Designing a Minibinder Against a Bacterial Peptidyl-Prolyl Cis-Trans Isomerase

A tryptophan in a loop near the start of the target chain is the most distinctive residue of the site studied here: a large aromatic side chain with one polar N-H group. Around it lie prolines, a short helix with leucines on it, and loops that carry both acidic residues and arginines. The target is a bacterial peptidyl-prolyl cis-trans isomerase, an enzyme that speeds the flipping of peptide bonds preceding proline. The binder is a 94-residue helical minibinder.

Target sequence: MVVQTWKPRTVEIRTVRGVIRVELACPQAPLTCLNFLQLAGQGFFNGLTFHRVVPDFVVQAGDPRGDGAGGPGYDIRDEINPLRYERGTVGMALSGPDTGGSQFFIALAPQPHLDGGYTVFGRVTAGDEVLDQIQADDRIEQVVEVR

Starting binder sequence: MTEIEKQVEIMKEYVPELKDVDEELLKKMAEKYVKELGYDVESKYKAYNLARELLAEDEEKGEKIIAELIKEQPKDFKEFLEKLKKIEEEDEKQ

Co-folded model of the target and the binder:
């Protein structure tokens, strides 16, 4: 029997404050991760902002409208998994069940009340100091997959 | 045993790694699936495991299949299999 393994996939979120490197949780959230990679490869995030920055909670981005209501024109189903929200955990923003799209957030501190409620699809592996520098309306220059 | 506890046991049967996860978190996950999303937990986990297997076997093919499924998002395992078969048939024609 062949043991199948999944290679982690990594992106860089390139911002005006610096680069945040994120390892995607493809085994735990395959649809969410591939959606994120597809949008990134299309340049969807270029010029979008961190429209919501809440100290000690999250930084949130990925809304082409900039007001919390936008997305890619479709929703994806939630991929709830047992990964926990710690500093640097990346989750899918929702406005209700199965409403994920392009908006994502990065936790700035442990958020155990979010565990099991929002799809975790990544974690920050480099650029932790950049997270503390992000301010509301800072732009994402680009999201690119790296090796 | 409660309905949620039964669903947690189903989750553990399909994904043995969940046996090491805190029981309170597993119940919260099952409650999300059953009460908020209206999912059949067993069907959800079957589809989830098949998606993981497709990606592990052939990353390029699996990515194409999953990208198409994102657009239509089947509600249960039966719809998942029906959509998967359609995607494979269309791919063979091209």
């Amino acid at each position: 029997m062949v043991v199948q393994t999944w290679k982690p996939r990594t992106v860089e979120i390139r911002t005006v404050r610096g680069v945040i490197r994120v390892e995607l949780a493809c085994p735990q959230a395959p649809l969410t991760c591939l959606n994120f990679l597809q949008l990134a490869g299309q340049g969807f995030f270029n010029g979008l902002t961190f429209h919501r920055v809440v100290p000690d909670f999250v930084v949130q981005a990925g809304d082409p409208r900039g007001d919390g209501a936008g997305g890619p024109g479709y929703d994806i189903r939630d991929e709830i998994n047992p990964l926990r929200y710690e500093r640097g955990t990346v989750g899918m923003a929702l406005s209700g069940p199965d409403t994920g799209g392009s908006q994502f957030f990065i936790a700035l501190a442990p958020q155990p009340h979010l565990d099991g409620g929002y799809t975790v699809f990544g974690r920050v592996t480099a650029g932790d100091e950049v997270l503390d520098q992000i301010q509301a309306d800072d732009r994402i220059e680009q999201v690119v997959e790296v090796r | 045993m409660t309905e949620i506890e039964k669903q947690v046991e189903i989750m553990k049967e399909y994904v043995p790694e969940l046996k090491d996860v805190d029981e309170e978190l597993l119940k919260k996950m099952a409650e999300k699936y059953v009460k908020e999303l209206g999912y059949d937990v067993e069907s959800k986990y079957k589809a989830y495991n098949l998606a993981r297997e497709l990606l592990a076997e052939d990353e390029e093919k699996g990515e194409k299949i999953i990208a198409e499924l994102i657009k239509e998002q089947p509600k249960d395992f039966k719809e998942f299999l029906e959509k998967l078969k359609k995607i494979e048939e269309e791919d063979e024609k091209q």

The tryptophan is Trp6 of the target. Every structure and every binding outcome below is a computed estimate, not a measurement, and would need experiments to confirm it. Each candidate is compared with the reference, meaning the best design so far. At first that is the starting design, whose model gives no trustworthy placement on the target, so its contacts cannot be described.

1. The first candidate carries L25F/K28R/A56L. Positions 25 and 28 lie on the binder's helix 3, and position 56 lies on helix 4. Without a dependable pose, nothing certain can be said about what the old Leu25, Lys28 and Ala56 touch. The mutations enlarge two nonpolar side chains and exchange one positive charge for another. Computationally, the binder carrying L25F/K28R/A56L binds unfavorably compared with the reference, which stays as it is. The new model is no easier to place, so the contacts do not explain the result, and the three mutations cannot be judged separately.

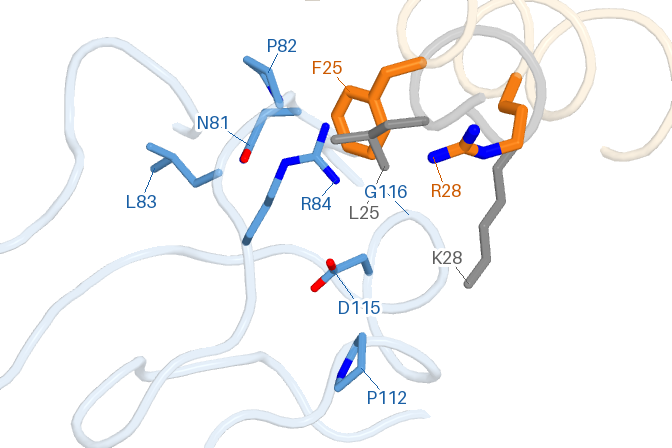
Close-up of L25F and K28R, with the old side chains in gray, the new ones in orange, and target residues including Pro82, Arg84 and Asp115 in blue. Dashes in these pictures mark polar contacts in a single prediction; the text follows the consensus of the predictions, so the two can differ.

2. The next candidate carries L55V/A56G/I70D. Positions 55 and 56 are on helix 4 and position 70 is on helix 5; the contacts of the old residues are again unknown. Two mutations trim nonpolar side chains, and the third puts a negative charge where isoleucine was. If L55V/A56G/I70D is introduced into the binder, binding to the target is predicted to weaken, and the reference is kept. There is still no reliable pose. Losing nonpolar surface could plausibly hurt, but the model cannot show where, or which mutation matters.

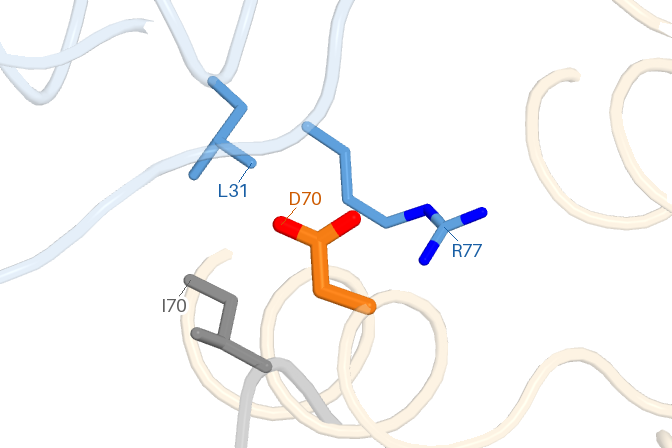
Close-up of I70D, with the old binder laid onto the new pose and target residues Leu31 and Arg77 drawn.

3. Here a single mutation, F77W, changes helix 6. The old Phe77 has no dependable contacts to report. Tryptophan is also aromatic, but larger, and it adds an N-H group. According to the prediction, the F77W variant binds the target better than the reference, and it becomes the new reference. The model now has contacts that can be read: binder Trp77 packs against target Leu31 and Arg77. A likely reason is that the broader ring covers more of the leucine and of the arginine side chain.

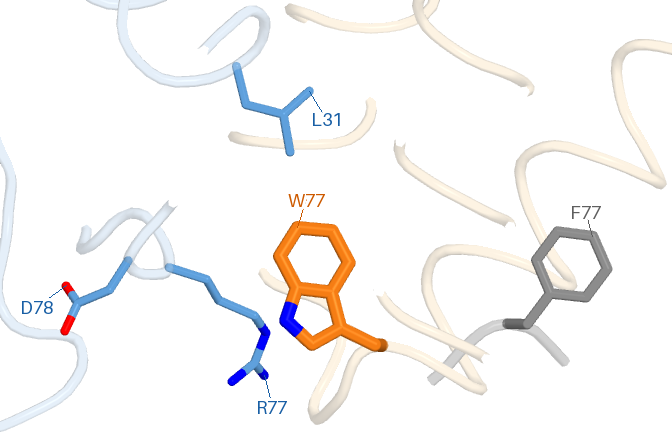
Close-up of F77W, with the old binder laid onto the new pose and target residues Leu31, Arg77 and Asp78 drawn.

4. This candidate carries R52I/I65L/W77F. In the reference, binder Arg52 on helix 4 makes only marginal contact with target Gln4, Thr5, Trp6, Pro27 and Pro30. Ile65 on helix 5 has no lasting contact, and Trp77 packs on target Leu31 and Arg77. As long as R52I/I65L/W77F is included, the binder is predicted to underperform the reference by a wide margin, so the reference stands. The dependable pose disappears, and with it any new contacts to describe. Returning position 77 to phenylalanine fits the previous comparison, but the loss of arginine may also contribute.

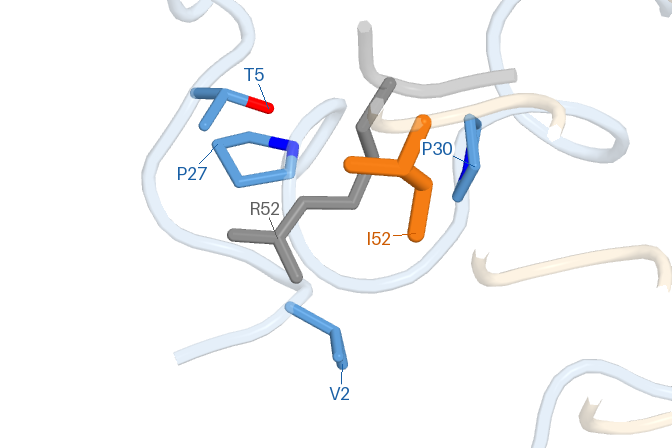
Close-up of R52I, with target residues Val2, Thr5, Pro27 and Pro30 drawn.

5. The mutation Y48Q falls on helix 4. The side chain of binder Tyr48 hydrogen-bonds to the backbone of target Pro27 and packs on target Pro30. Y48Q in the binder is expected to raise affinity for the target, by a large step, and this candidate becomes the reference. Gln48 still packs on Pro30 and now hydrogen-bonds to target Glu79. Elsewhere, binder Arg52 packs on Pro30, while binder Glu59 gives up a hydrogen bond to target Trp6 and gains a salt bridge with target Arg147. The gain probably reflects a polar amide that suits the acidic Glu79 without losing the proline contact.

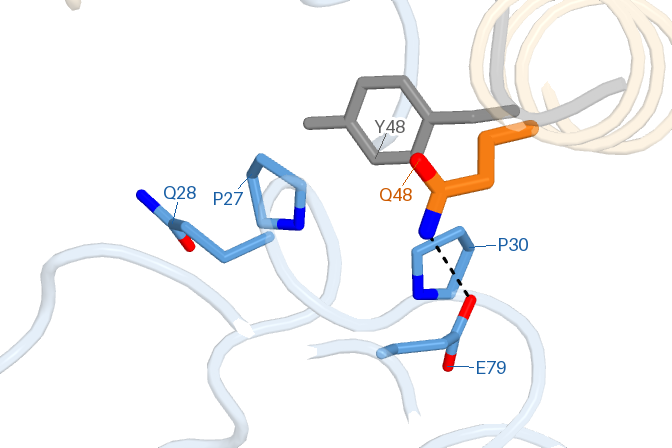
Close-up of Y48Q, with target residues Pro27, Gln28, Pro30 and Glu79 drawn.

6. E17T changes helix 2, where binder Glu17 has no lasting contact with the target. Threonine is smaller and uncharged. Computationally, the binder carrying E17T binds unfavorably compared with the reference, which is retained. Thr17 makes no lasting contact either. The differences lie elsewhere: binder Tyr39 loses its hydrogen bond to the backbone of target Asp78 and its packing on target Asp98, while binder Leu37 comes to pack on Asp98 and Lys44 on target Glu79. The lost Tyr39 contacts may account for the drop, but the contacts do not show how position 17 would cause them.

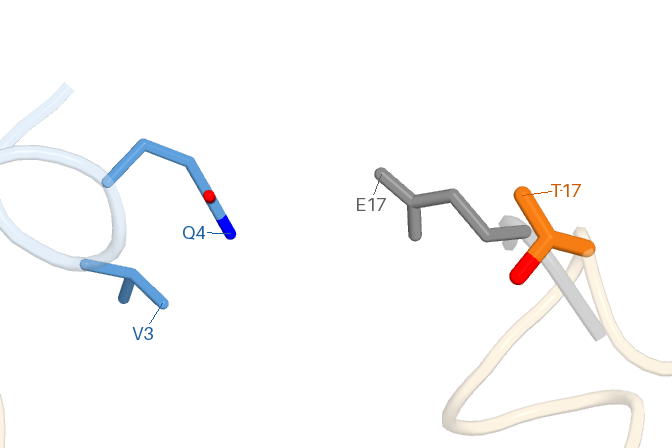
Close-up of E17T, with target residues Val3 and Gln4 drawn.

7. Y33F removes one hydroxyl group from helix 3. Binder Tyr33 packs on target Ile80, and its side chain hydrogen-bonds to that residue's backbone. If Y33F is introduced into the binder, binding to the target is predicted to improve, and the candidate becomes the reference. Phe33 keeps the packing on Ile80 and gives up the hydrogen bond. The likely reason is that a fully nonpolar ring suits isoleucine, and no hydroxyl has to be stripped of water.

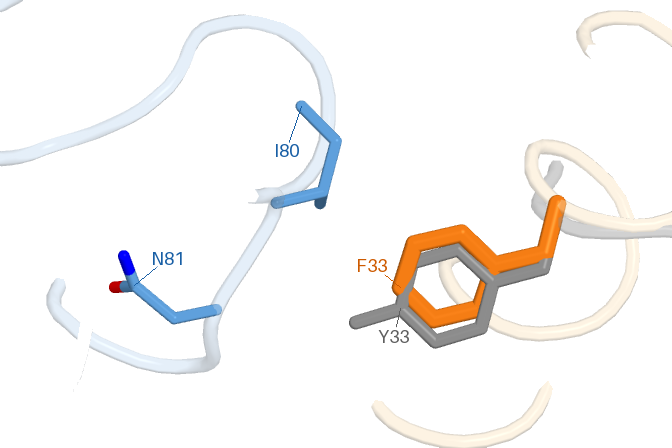
Close-up of Y33F, with target residues Ile80 and Asn81 drawn.

8. L25R returns to helix 3, where binder Leu25 packs on target Pro82 and Asp115. According to the prediction, the L25R variant binds the target no differently from the reference, so the reference is unchanged. Arg25 packs on Pro82 and target Arg84 and hydrogen-bonds to the backbone of Pro82, but its positive charge sits close to that of Arg84. Nearby, binder Lys28 loses a hydrogen bond to the backbone of Asp115. The new hydrogen bond and the like-charge repulsion may roughly cancel.

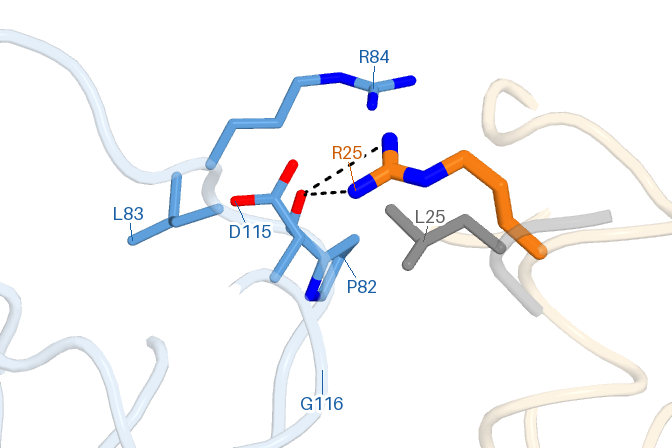
Close-up of L25R, with target residues Pro82, Leu83, Arg84, Asp115 and Gly116 drawn.

9. E59P acts near the start of helix 5. Binder Glu59 hydrogen-bonds to target Trp6, packs on target Arg9, and forms salt bridges with Arg9 and target Arg147. As long as E59P is included, the binder is predicted to track the reference closely, and the reference stays. Pro59 makes no lasting contact, although binder Ile70 now packs on target Leu31. A plausible reading is that these salt bridges add little, since charged groups also give up favorable contact with water when they pair.

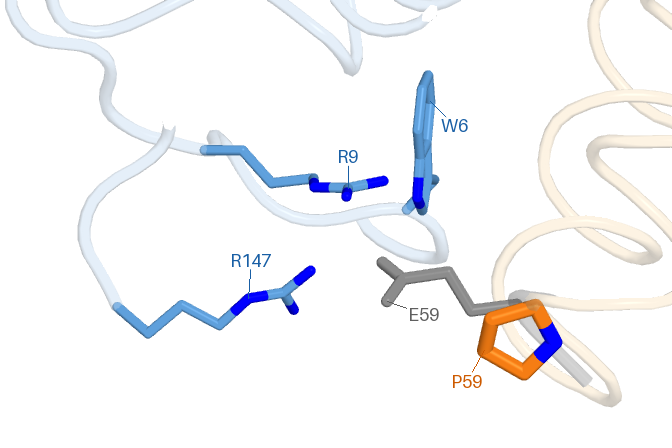
Close-up of E59P, with target residues Trp6, Arg9 and Arg147 drawn.

10. This candidate carries K44F/R52L/A67G. Binder Lys44 on helix 4 only grazes target Asp78, Glu79 and Ile80. Arg52, on the same helix, packs on target Pro27 and Pro30 and hydrogen-bonds to the backbone of Pro27. Ala67 on helix 5 packs on target Gln38. K44F/R52L/A67G in the binder is expected to raise affinity for the target, and the candidate becomes the reference. Phe44 packs on Glu79, Leu52 packs on Trp6, Pro27 and Pro30, and Gly67 is left with slight contact to target Leu34 and Gln38. Binder Lys32 also gains a hydrogen bond to the backbone of target Gly117. Added nonpolar contact is a reasonable explanation, but the mutations arrive together and none can be credited alone.

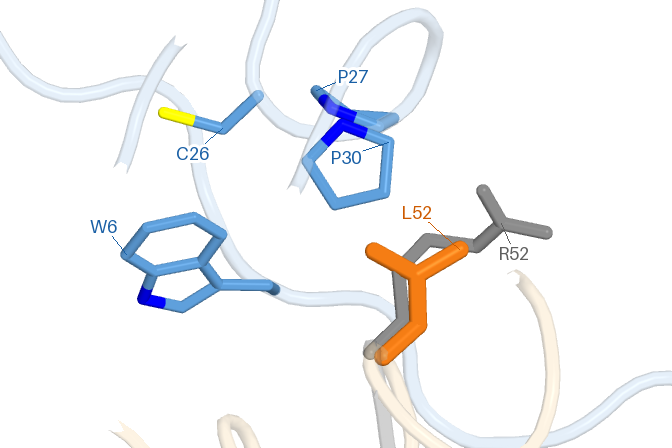
Close-up of R52L, with target residues Trp6, Cys26, Pro27 and Pro30 drawn.

11. Y39R changes a binder loop. The side chain of Tyr39 hydrogen-bonds to the backbone of target Asp78 and to target Asp98, on which it also packs. Computationally, the binder carrying Y39R binds far less favorably than the reference, which remains in place. Arginine might be expected to pair with an acidic residue, yet Arg39 makes no lasting contact in the model. The probable cause is the loss of everything the tyrosine supplies, both ring packing and hydrogen bonds.

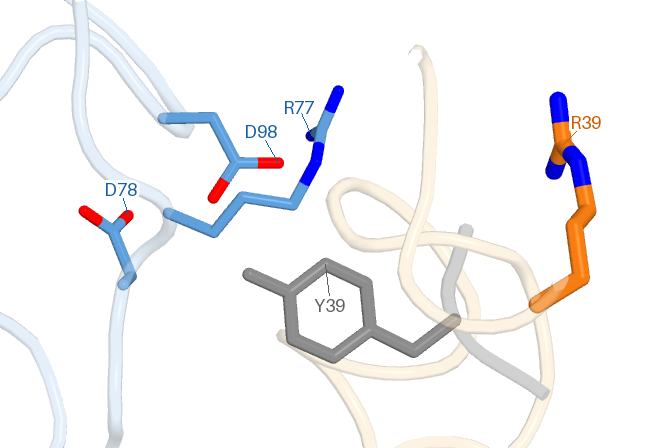
Close-up of Y39R, with target residues Arg77, Asp78 and Asp98 drawn.

12. P16Y replaces a proline on helix 2 that has no lasting contact with the target. If P16Y is introduced into the binder, binding to the target is predicted to stay about the same, and the reference is kept. Tyr16 does not make lasting contact either, so a large aromatic side chain has little to act on here.

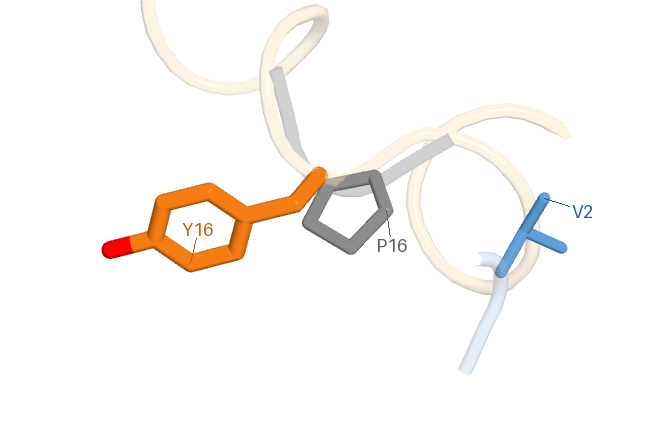
Close-up of P16Y, with target residue Val2 drawn.

13. L52R puts arginine back on helix 4, in place of a leucine that packs on target Trp6, Pro27 and Pro30. According to the prediction, the L52R variant binds the target no differently from the reference, which does not change. Arg52 packs on the same three residues and hydrogen-bonds to the backbone of Pro27. The long arginine side chain can apparently cover this surface about as well as leucine does. The earlier gain from K44F/R52L/A67G therefore may not depend on Leu52.

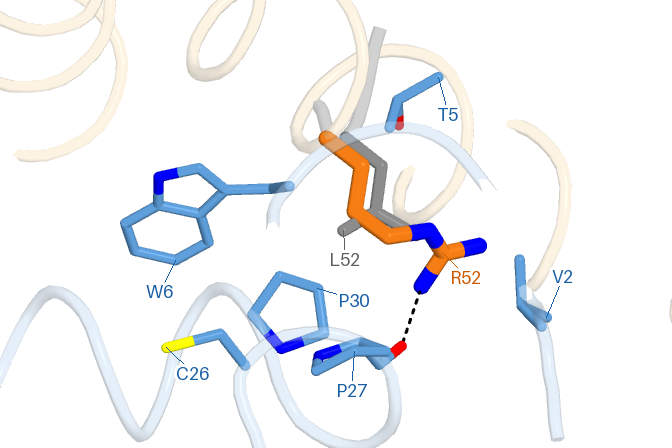
Close-up of L52R, with target residues including Trp6, Pro27 and Pro30 drawn.

14. E59Q removes the charge from a residue that hydrogen-bonds to target Trp6 and forms a salt bridge with target Arg9. As long as E59Q is included, the binder is predicted to track the reference closely, so the reference stays. Gln59 keeps only a marginal contact with Arg9. As with E59P, the lost interactions seem to be worth little overall.

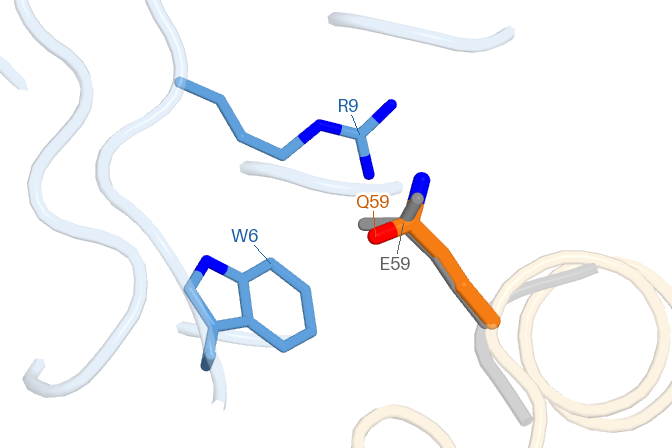
Close-up of E59Q, with target residues Trp6 and Arg9 drawn.

15. This candidate carries E36L/Q73E/D76Q. Binder Glu36 on helix 3 lightly touches target Pro97. Gln73, in a loop, packs on target Tyr74 and hydrogen-bonds to the backbone of target Asp75. Asp76, in the same loop, has slight contact with target Arg77. E36L/Q73E/D76Q in the binder is expected to lower affinity for the target sharply, and the reference is retained. Leu36 does pack on target Asp78 and Pro97, but Glu73 loses its lasting contacts, Gln76 still only brushes Arg77, and binder Leu37 no longer packs on Asp78 or Pro97. A negative charge at position 73, near Asp75, may be part of the problem, though the mutations are not separated.

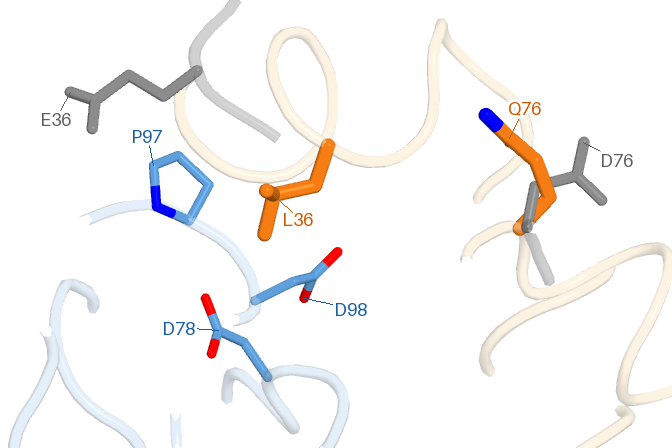
Close-up of E36L and D76Q, with the old binder laid onto the new pose and target residues Asp78, Pro97 and Asp98 drawn.

The best design overall is the candidate with K44F/R52L/A67G, built on F77W, Y48Q and Y33F. It is predicted to bind far better than the starting design, and its modelled pose is a confident one.

Final binder sequence: MTEIEKQVEIMKEYVPELKDVDEELLKKMAEKFVKELGYDVESFYKAQNLALELLAEDEEKGEKIIGELIKEQPKDWKEFLEKLKKIEEEDEKQ

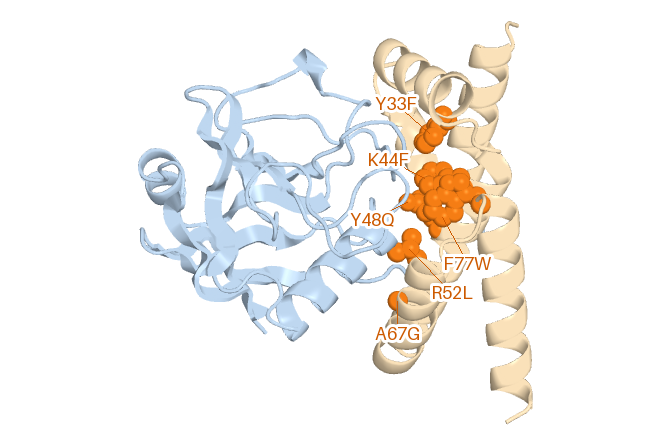
The whole final complex, with the target in pale blue, the binder in pale orange, and the side chains that differ from the start as orange spheres.

What this target wants from a binder, as far as the predictions go, is nonpolar packing with a few well-placed polar contacts. On helix 3, position 33 favors phenylalanine over tyrosine against target Ile80, while position 25 accepts leucine or arginine beside Pro82. On helix 4, position 48 favors glutamine, which reaches Glu79 and still packs on Pro30. Position 52 needs a side chain that covers Trp6, Pro27 and Pro30, and leucine and arginine serve equally well. Phenylalanine at 44 belongs to a winning combination, but its own share is unknown.

On helix 6, position 77 favors tryptophan over phenylalanine against Leu31 and Arg77. In the loops, the predictions favor keeping Tyr39, which serves Asp78 and Asp98, and probably Gln73, which meets Tyr74 and Asp75. The clearest thing to avoid is arginine at 39. An acidic residue at 73 is suspect, but was tried only alongside other mutations. The salt bridge from position 59 looks dispensable, since proline and glutamine do as well there as glutamate. Lack of contact is not proof that a position is free: tyrosine is tolerated at 16, yet threonine at 17 is predicted to weaken binding.